The target is a BON domain protein from Planctomycetaceae, possibly a single domain of a longer chain.

Target sequence: MELQKEARIVLAPNPEHQLIARIKRVLRSTGYDALSHIRVAVEQNVVRLEGQVPTYFLKQVAQTQVLSINEVRSVINNLVVEDGYVGHF

The site spans a helix, a strand and the loop between them. The binder is a 122-residue nanobody that meets it mainly through CDR3, its third variable loop.

Starting nanobody: EVQLVESGGGVVQPGGSLRLSCAASGFTLGTHPMYWYRQAAGIERELIASINWGGSTDYADSVKGRFTISRDNSENTMYLQMNSLRAEDTGLYYCVKFVLLSARRYVAAKVWGQGTLVTVSS

A model of the two together, with the target as the first chain:
Amino acid sequence: MELQKEARIVLAPNPEHQLIARIKRVLRSTGYDALSHIRVAVEQNVVRLEGQVPTYFLKQVAQTQVLSINEVRSVINNLVVEDGYVGHF
Amino acid sequence: EVQLVESGGGVVQPGGSLRLSCAASGFTLGTHPMYWYRQAAGIERELIASINWGGSTDYADSVKGRFTISRDNSENTMYLQMNSLRAEDTGLYYCVKFVLLSARRYVAAKVWGQGTLVTVSS
């Protein structure tokens, strides 16, 4: 029961993995659920965002929040605006 | 080209005040979001103030109530009024704008000023 030091078996810690986790935390903290499902990749502190969001407003929020993180040099914003949530706005 | 030039830093006693300026060129401030960051020795740069479209502002807890961000579009200049300064406010202060680097509009990056040094010493 002990010894479940459930250390995720990850390859050696690297700064990009830590930055991805911080980015995801920042996106969750916005309170917009759609931003919790986007994909995040980091290479040399350049962040690539991929996935779908329902509005241009949310595409901009994601970019702005991520770019405000000190270690982020630039954001490649590949989020696609998809008006697929035709419900009640 | 977008350029930002900070000024107004200096040496001040604890409890004192300074007003930093960020002169913008290559774009019109208008209602573009703008940001202030600072960096103390040995510490990561910290976002301390922002002003968004429509003039709404946000502040880090460490400066809230003491610092005020504002802008004057007629002078194309953003300001940071710093009151009740403390030793921990010592550092380099940068203004920042987010820009699009790519004609395809998919790449955004920060443009930084050179920074202006604030020293709060007793």

Residues are numbered sequentially along each chain, not by an antibody convention. All structures and outcomes here are computed, and none is measured. Each step is compared with the parent sequence, the best design up to that point.

## Step 1: Phe98Arg/Leu100Ile

In CDR3, Phe98 rests on the target's helix residues Thr64, Leu67 and Ser68, while Leu100 makes no consistent contact. Is Phe98Arg/Leu100Ile a gain, a loss or a wash?

Prediction: A large loss, so the parent sequence stays. The variant cannot be placed reliably on the target. Putting a charge where an aromatic ring packs is the likelier cause, but the two mutations are not separated.

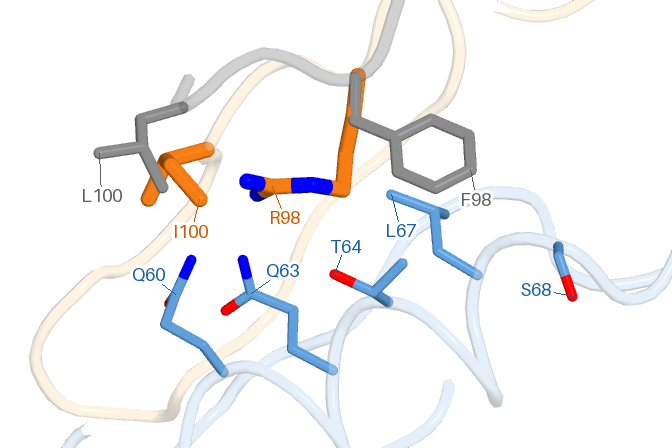
Phe98Arg/Leu100Ile overlaid on the parent's pose near target Thr64, Leu67 and Ser68, with old side chains gray, new ones orange and target residues blue. Throughout, dashed lines are the polar contacts of just the one model drawn; the text follows the consensus of the predictions, so the two can differ.

## Step 2: Lys110Val

CDR3's Lys110 hydrogen-bonds to the backbone of target Leu67, Ile69 and Val72, and leans on Leu67. What does Lys110Val mean for target engagement?

Prediction: Probably much weaker engagement, and the mutation is dropped. No dependable pose emerges. Lysine's amine likely caps backbone carbonyls at the helix end, which short, nonpolar valine cannot do.

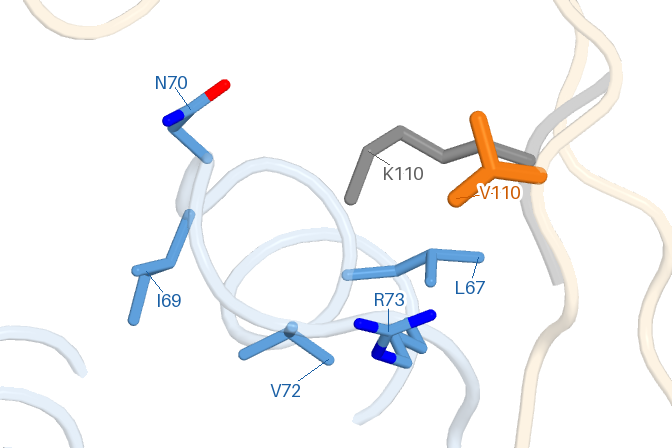
Lys110Val overlaid on the parent's pose beside target Leu67, Ile69 and Val72.

## Step 3: Tyr106Asn

Tyr106 in CDR3 shares a backbone hydrogen bond with target Asn77. How does the Tyr106Asn variant bind compared with the parent sequence?

Prediction: It is expected to bind more tightly, and becomes the parent sequence. Asn106 keeps the backbone bond, packs against Asn77 and hydrogen-bonds to target Asn78. A compact polar side chain seems to suit this polar patch.

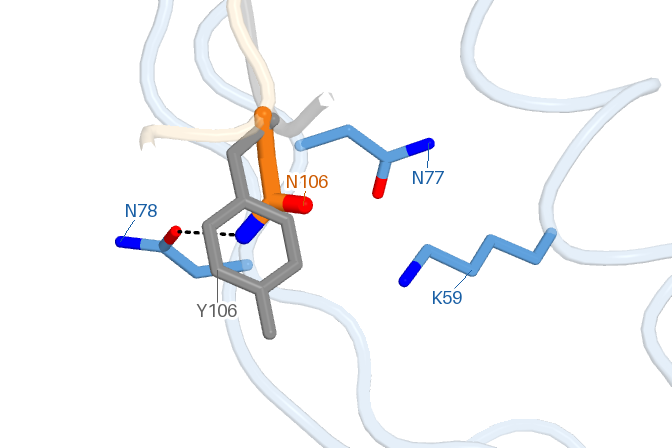
Tyr106Asn with target Lys59, Asn77 and Asn78.

## Step 4: Asn106Leu

The binder's Asn106 now touches both Asn77 and Asn78 of the target. Does Asn106Leu make a better, worse or equivalent binder?

Prediction: A far worse binder in the model, so Asn106 stays. The variant finds no convincing position. Leucine is similar in size to asparagine, which points to lost polarity or altered shape as the problem.

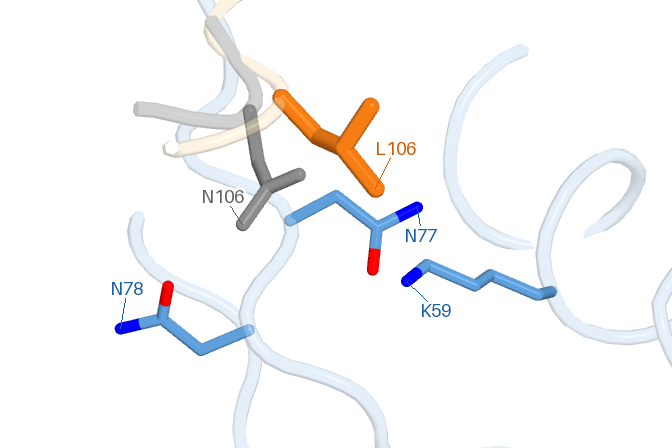
Asn106Leu with target Lys59, Asn77 and Asn78.

## Step 5: Phe98Tyr/Lys110Ile

Binder Phe98 covers target Thr64, Leu67 and Ser68, while binder Lys110 bonds to the backbone around the helix end. Is the binder with Phe98Tyr/Lys110Ile weaker or stronger?

Prediction: Much weaker, as computed, and neither mutation is kept. The complex has no reliable arrangement. Losing the lysine's hydrogen bonds may be enough, as step 2 suggests, so tyrosine's share is unclear here.

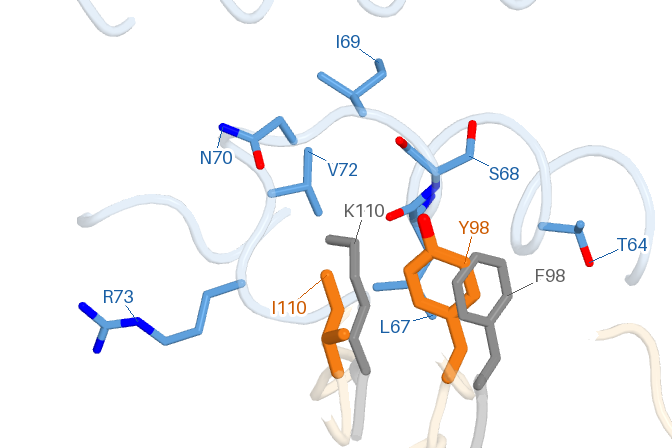
Phe98Tyr/Lys110Ile overlaid on the parent's pose near target Thr64, Leu67, Ser68, Ile69 and Val72.

## Step 6: Phe98Leu

The ring of binder Phe98 lies across target Thr64, Leu67 and Ser68. Would Phe98Leu disrupt binding?

Prediction: Yes, modelled binding is severely disrupted, and Phe98 stays. No trustworthy pose results. Hydrophobicity alone appears insufficient, perhaps because leucine lacks the ring's broad, flat face.

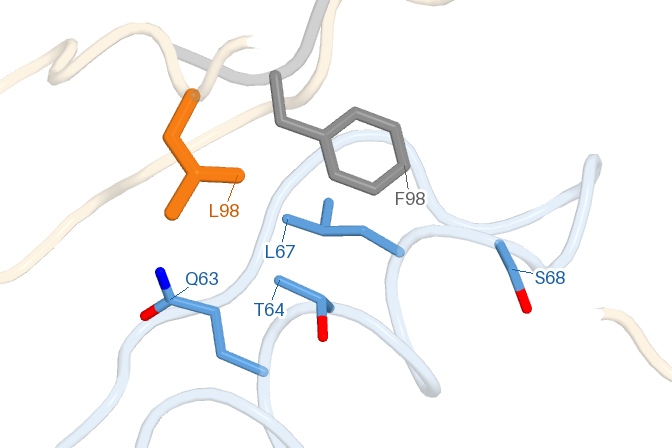
Phe98Leu with target Gln63, Thr64, Leu67 and Ser68.

## Step 7: Ala109Gly

Ala109 in CDR3 sits against Ser74 of the target strand. A quick check on Ala109Gly: gain, loss or wash?

Prediction: A gain, and it is carried forward. Gly109 only grazes target Leu67, Arg73 and Ser74, so the contacts do not explain the improvement. Removing the methyl group may let the backbone settle more comfortably.

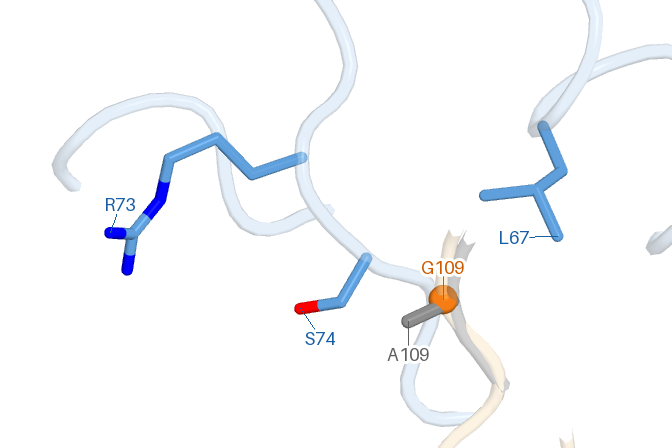
Ala109Gly with target Leu67, Arg73 and Ser74.

## Step 8: Ala108Lys/Gly109Ala

Binder Ala108 touches target Gln63 and shares a backbone hydrogen bond with Val75, while binder Gly109 makes only light contact. How does Ala108Lys/Gly109Ala affect engagement?

Prediction: Engagement is expected to be far weaker, and the parent sequence stands. The binder's placement becomes uncertain. Restoring alanine reverses the previous gain, and lysine's charge may add a penalty, but their shares cannot be separated.

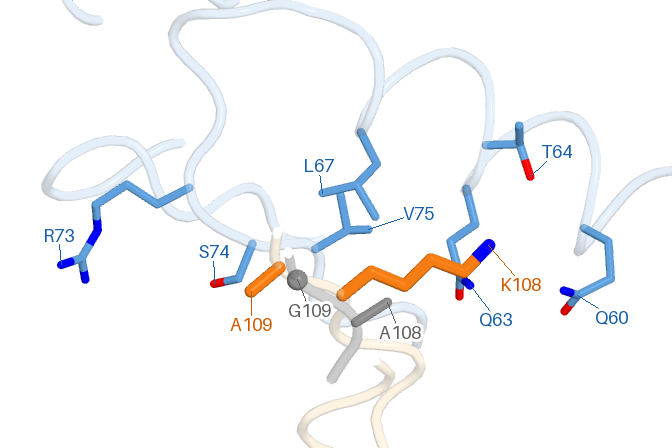
Ala108Lys/Gly109Ala overlaid on the parent's pose near target Gln63, Ser74 and Val75.

## Step 9: Val107Glu/Ala108Tyr

CDR3's Val107 brushes target Ser74, Val75 and Ile76, and its neighbor Ala108 contacts target Gln63 and Val75. How does the Val107Glu/Ala108Tyr variant bind relative to the parent sequence?

Prediction: It binds more tightly in the model, and both mutations are kept. Glu107 hydrogen-bonds to Ser74 and packs against Ser74 and Ile76, while Tyr108 repeats alanine's contacts. The added strand contacts may explain the gain, though this step isolates neither mutation.

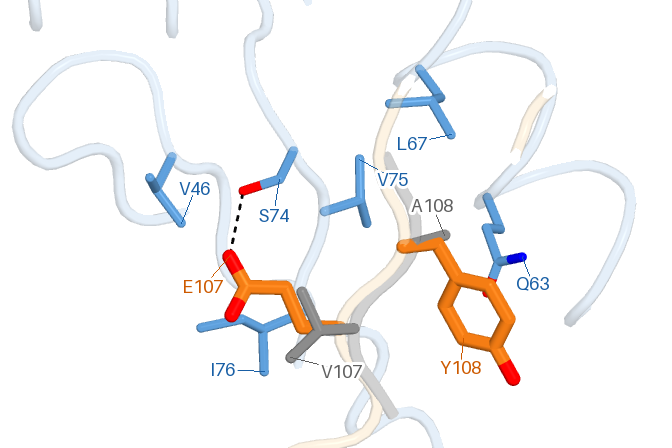
Val107Glu/Ala108Tyr with target Gln63, Ser74, Val75 and Ile76.

## Step 10: Phe98Tyr

Binder Phe98 still presses on target Thr64, Leu67 and Ser68. Evaluate Phe98Tyr alone: better binder, worse binder or equivalent?

Prediction: A worse binder, as modelled, so phenylalanine remains. Tyr98 holds on to Thr64 and Leu67 but loses Ser68. The ring probably preserves much of the fit, with the added hydroxyl poorly accommodated.

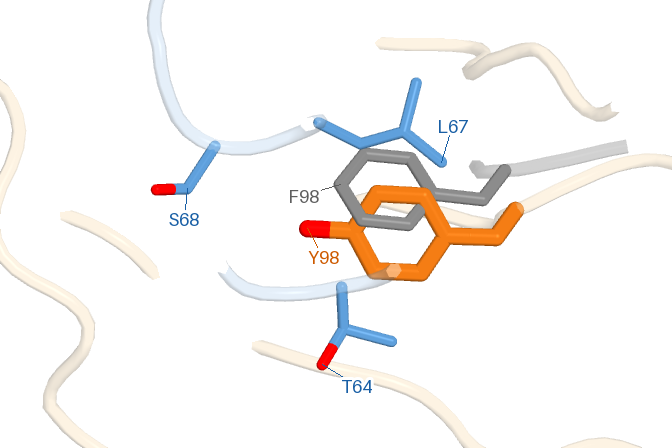
Phe98Tyr with target Thr64, Leu67 and Ser68.

## Step 11: Tyr35Arg

Tyr35 in CDR1 scarcely reaches target Thr64. Weaker or stronger: the binder with Tyr35Arg?

Prediction: Stronger in the model, and Arg35 joins the parent sequence. It hydrogen-bonds to target Ser68. A long, flexible donor can plausibly reach a partner that the rigid ring misses.

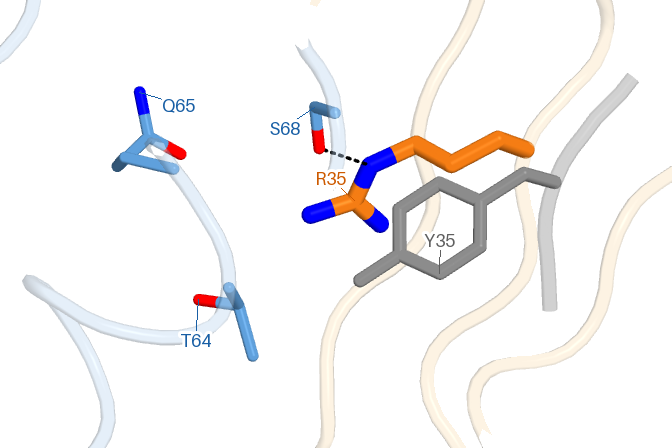
Tyr35Arg with target Thr64, Gln65 and Ser68.

## Step 12: Pro33His

CDR1's Pro33 nestles against target Thr64. Would Pro33His disrupt binding?

Prediction: Yes, predicted binding suffers greatly, and proline is retained. His33 makes no lasting target contact, and binder Arg35 loses its bond to target Ser68. Compact, rigid proline may both fit the helix and position nearby residues.

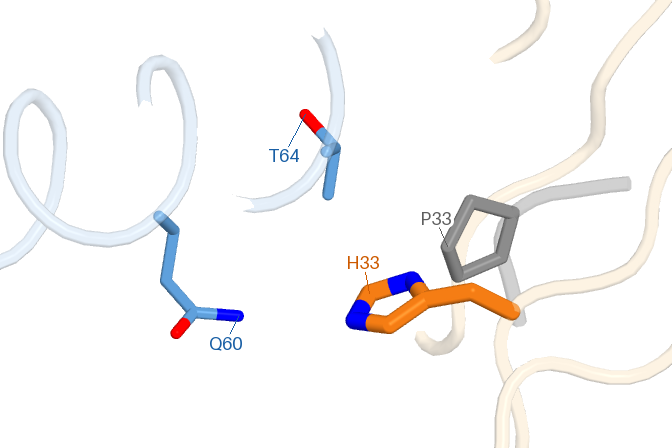
Pro33His with target Gln60 and Thr64.

## Step 13: Asn106Asp

Binder Asn106 pairs with the backbone of target Asn77 and hydrogen-bonds to Asn78. Is Asn106Asp a gain, a loss or a wash?

Prediction: A wash, so Asn106 stays. Aspartate keeps the backbone pairing but lacks the Asn78 bond. Small size and polarity therefore seem more important than that particular bond.

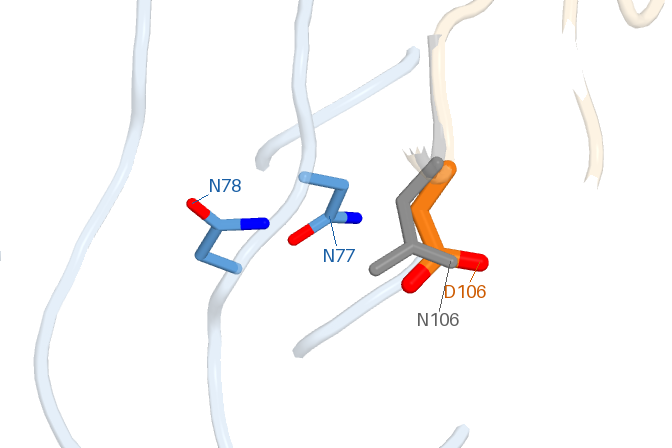
Asn106Asp with target Asn77 and Asn78.

## Step 14: Tyr108Ala

Binder Tyr108 rests on target Gln63 and pairs with the backbone of Val75. What is the consequence of Tyr108Ala for engagement?

Prediction: Probably little change, and Tyr108 stays. Alanine keeps both contacts. Elsewhere, binder Asn106 gains packing against target Asn77, while framework Arg45 loses touch with target Asn70. The ring looks dispensable, suggesting that Glu107 supplies most of the gain in step 9.

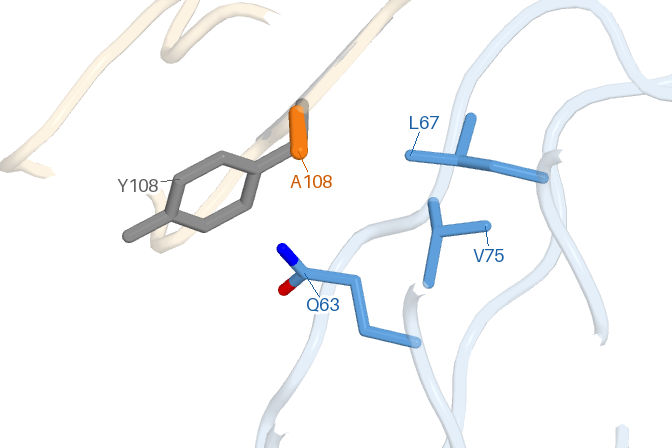
Tyr108Ala with target Gln63, Leu67 and Val75.

## Step 15: Gly109Leu

Binder Gly109 skims target Leu67, Arg73 and Ser74. How does the Gly109Leu variant bind compared with the parent sequence?

Prediction: It is expected to bind far more weakly, and is set aside. Leu109 packs against Ser74, as alanine does. A side chain here may crowd the strand or restrict the binder's backbone, outweighing the added contact.

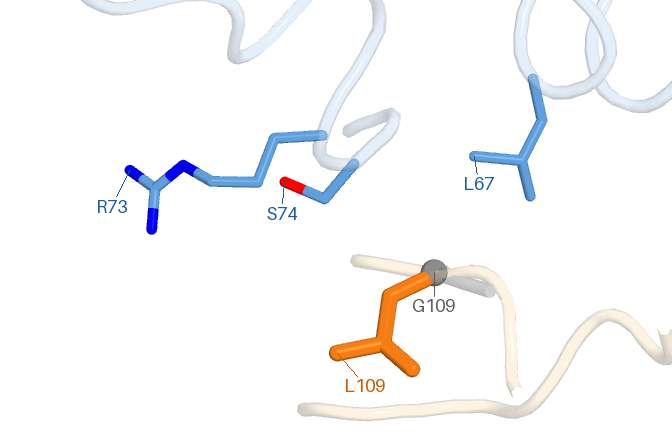
Gly109Leu with target Leu67, Arg73 and Ser74.

## Step 16: Arg105Val

Arg105 in CDR3 makes glancing contact with target Ile76 and Asn78. Does Arg105Val give a better, worse or equivalent binder?

Prediction: Roughly equivalent in the model, so the parent sequence is unchanged. Val105 touches the same residues just as lightly. Binder Arg45 loses its packing against target Asn70, and binder Asn106 its bond to Asn78, suggesting that neither contact is essential.

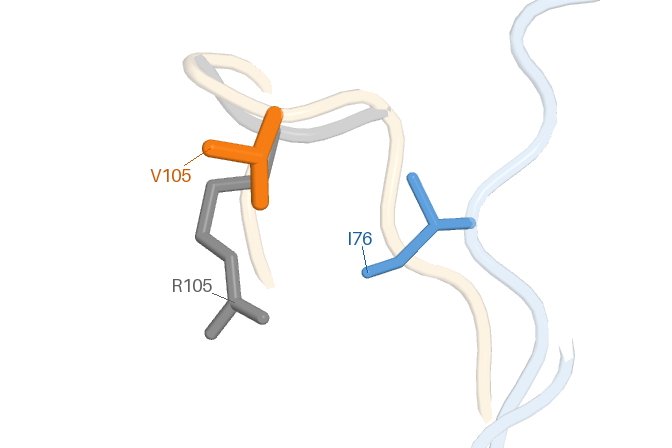
Arg105Val beside target Ile76.

## The resulting design

The best design overall is the one from step 11. It carries Tyr35Arg/Tyr106Asn/Val107Glu/Ala108Tyr/Ala109Gly, ranks far above the start and has a confidently predicted interface.

Final nanobody: EVQLVESGGGVVQPGGSLRLSCAASGFTLGTHPMRWYRQAAGIERELIASINWGGSTDYADSVKGRFTISRDNSENTMYLQMNSLRAEDTGLYYCVKFVLLSARRNEYGKVWGQGTLVTVSS

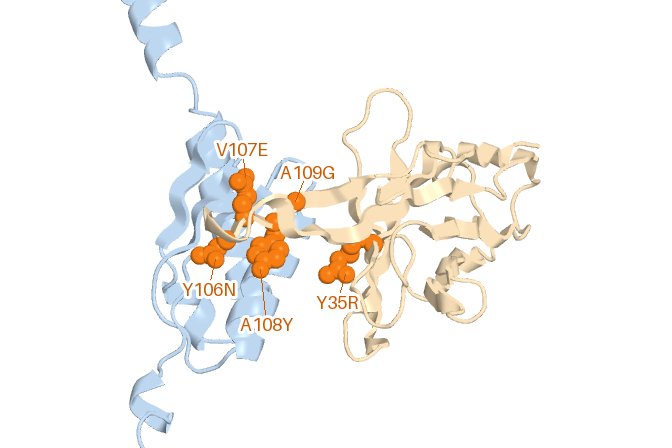
The whole final complex, with the target pale blue, the binder pale orange and side chains that differ from the start as orange spheres.

Along the target's helix, the predictions favor a binder with phenylalanine at 98 for packing, lysine at 110 to bond to the backbone at the helix end, proline at 33 against target Thr64, and arginine at 35 to reach target Ser68. Framework Tyr37 also bonds to the Ser68 backbone, and framework Glu44 sits near the like-charged target Glu71, but neither is tested.

Along the target's strand, they favor backbone pairing through binder positions 106 and 108, a small polar residue at 106, probably glutamate at 107, and glycine at 109. Position 108 accepts alanine or tyrosine, and 105 accepts arginine or valine.

The predictions argue against leucine at binder positions 98, 106 or 109, tyrosine at 98, histidine at 33 and valine at 110. Arginine at 98, lysine at 108 and isoleucine at 110 are also suspect, though each appears only alongside another mutation.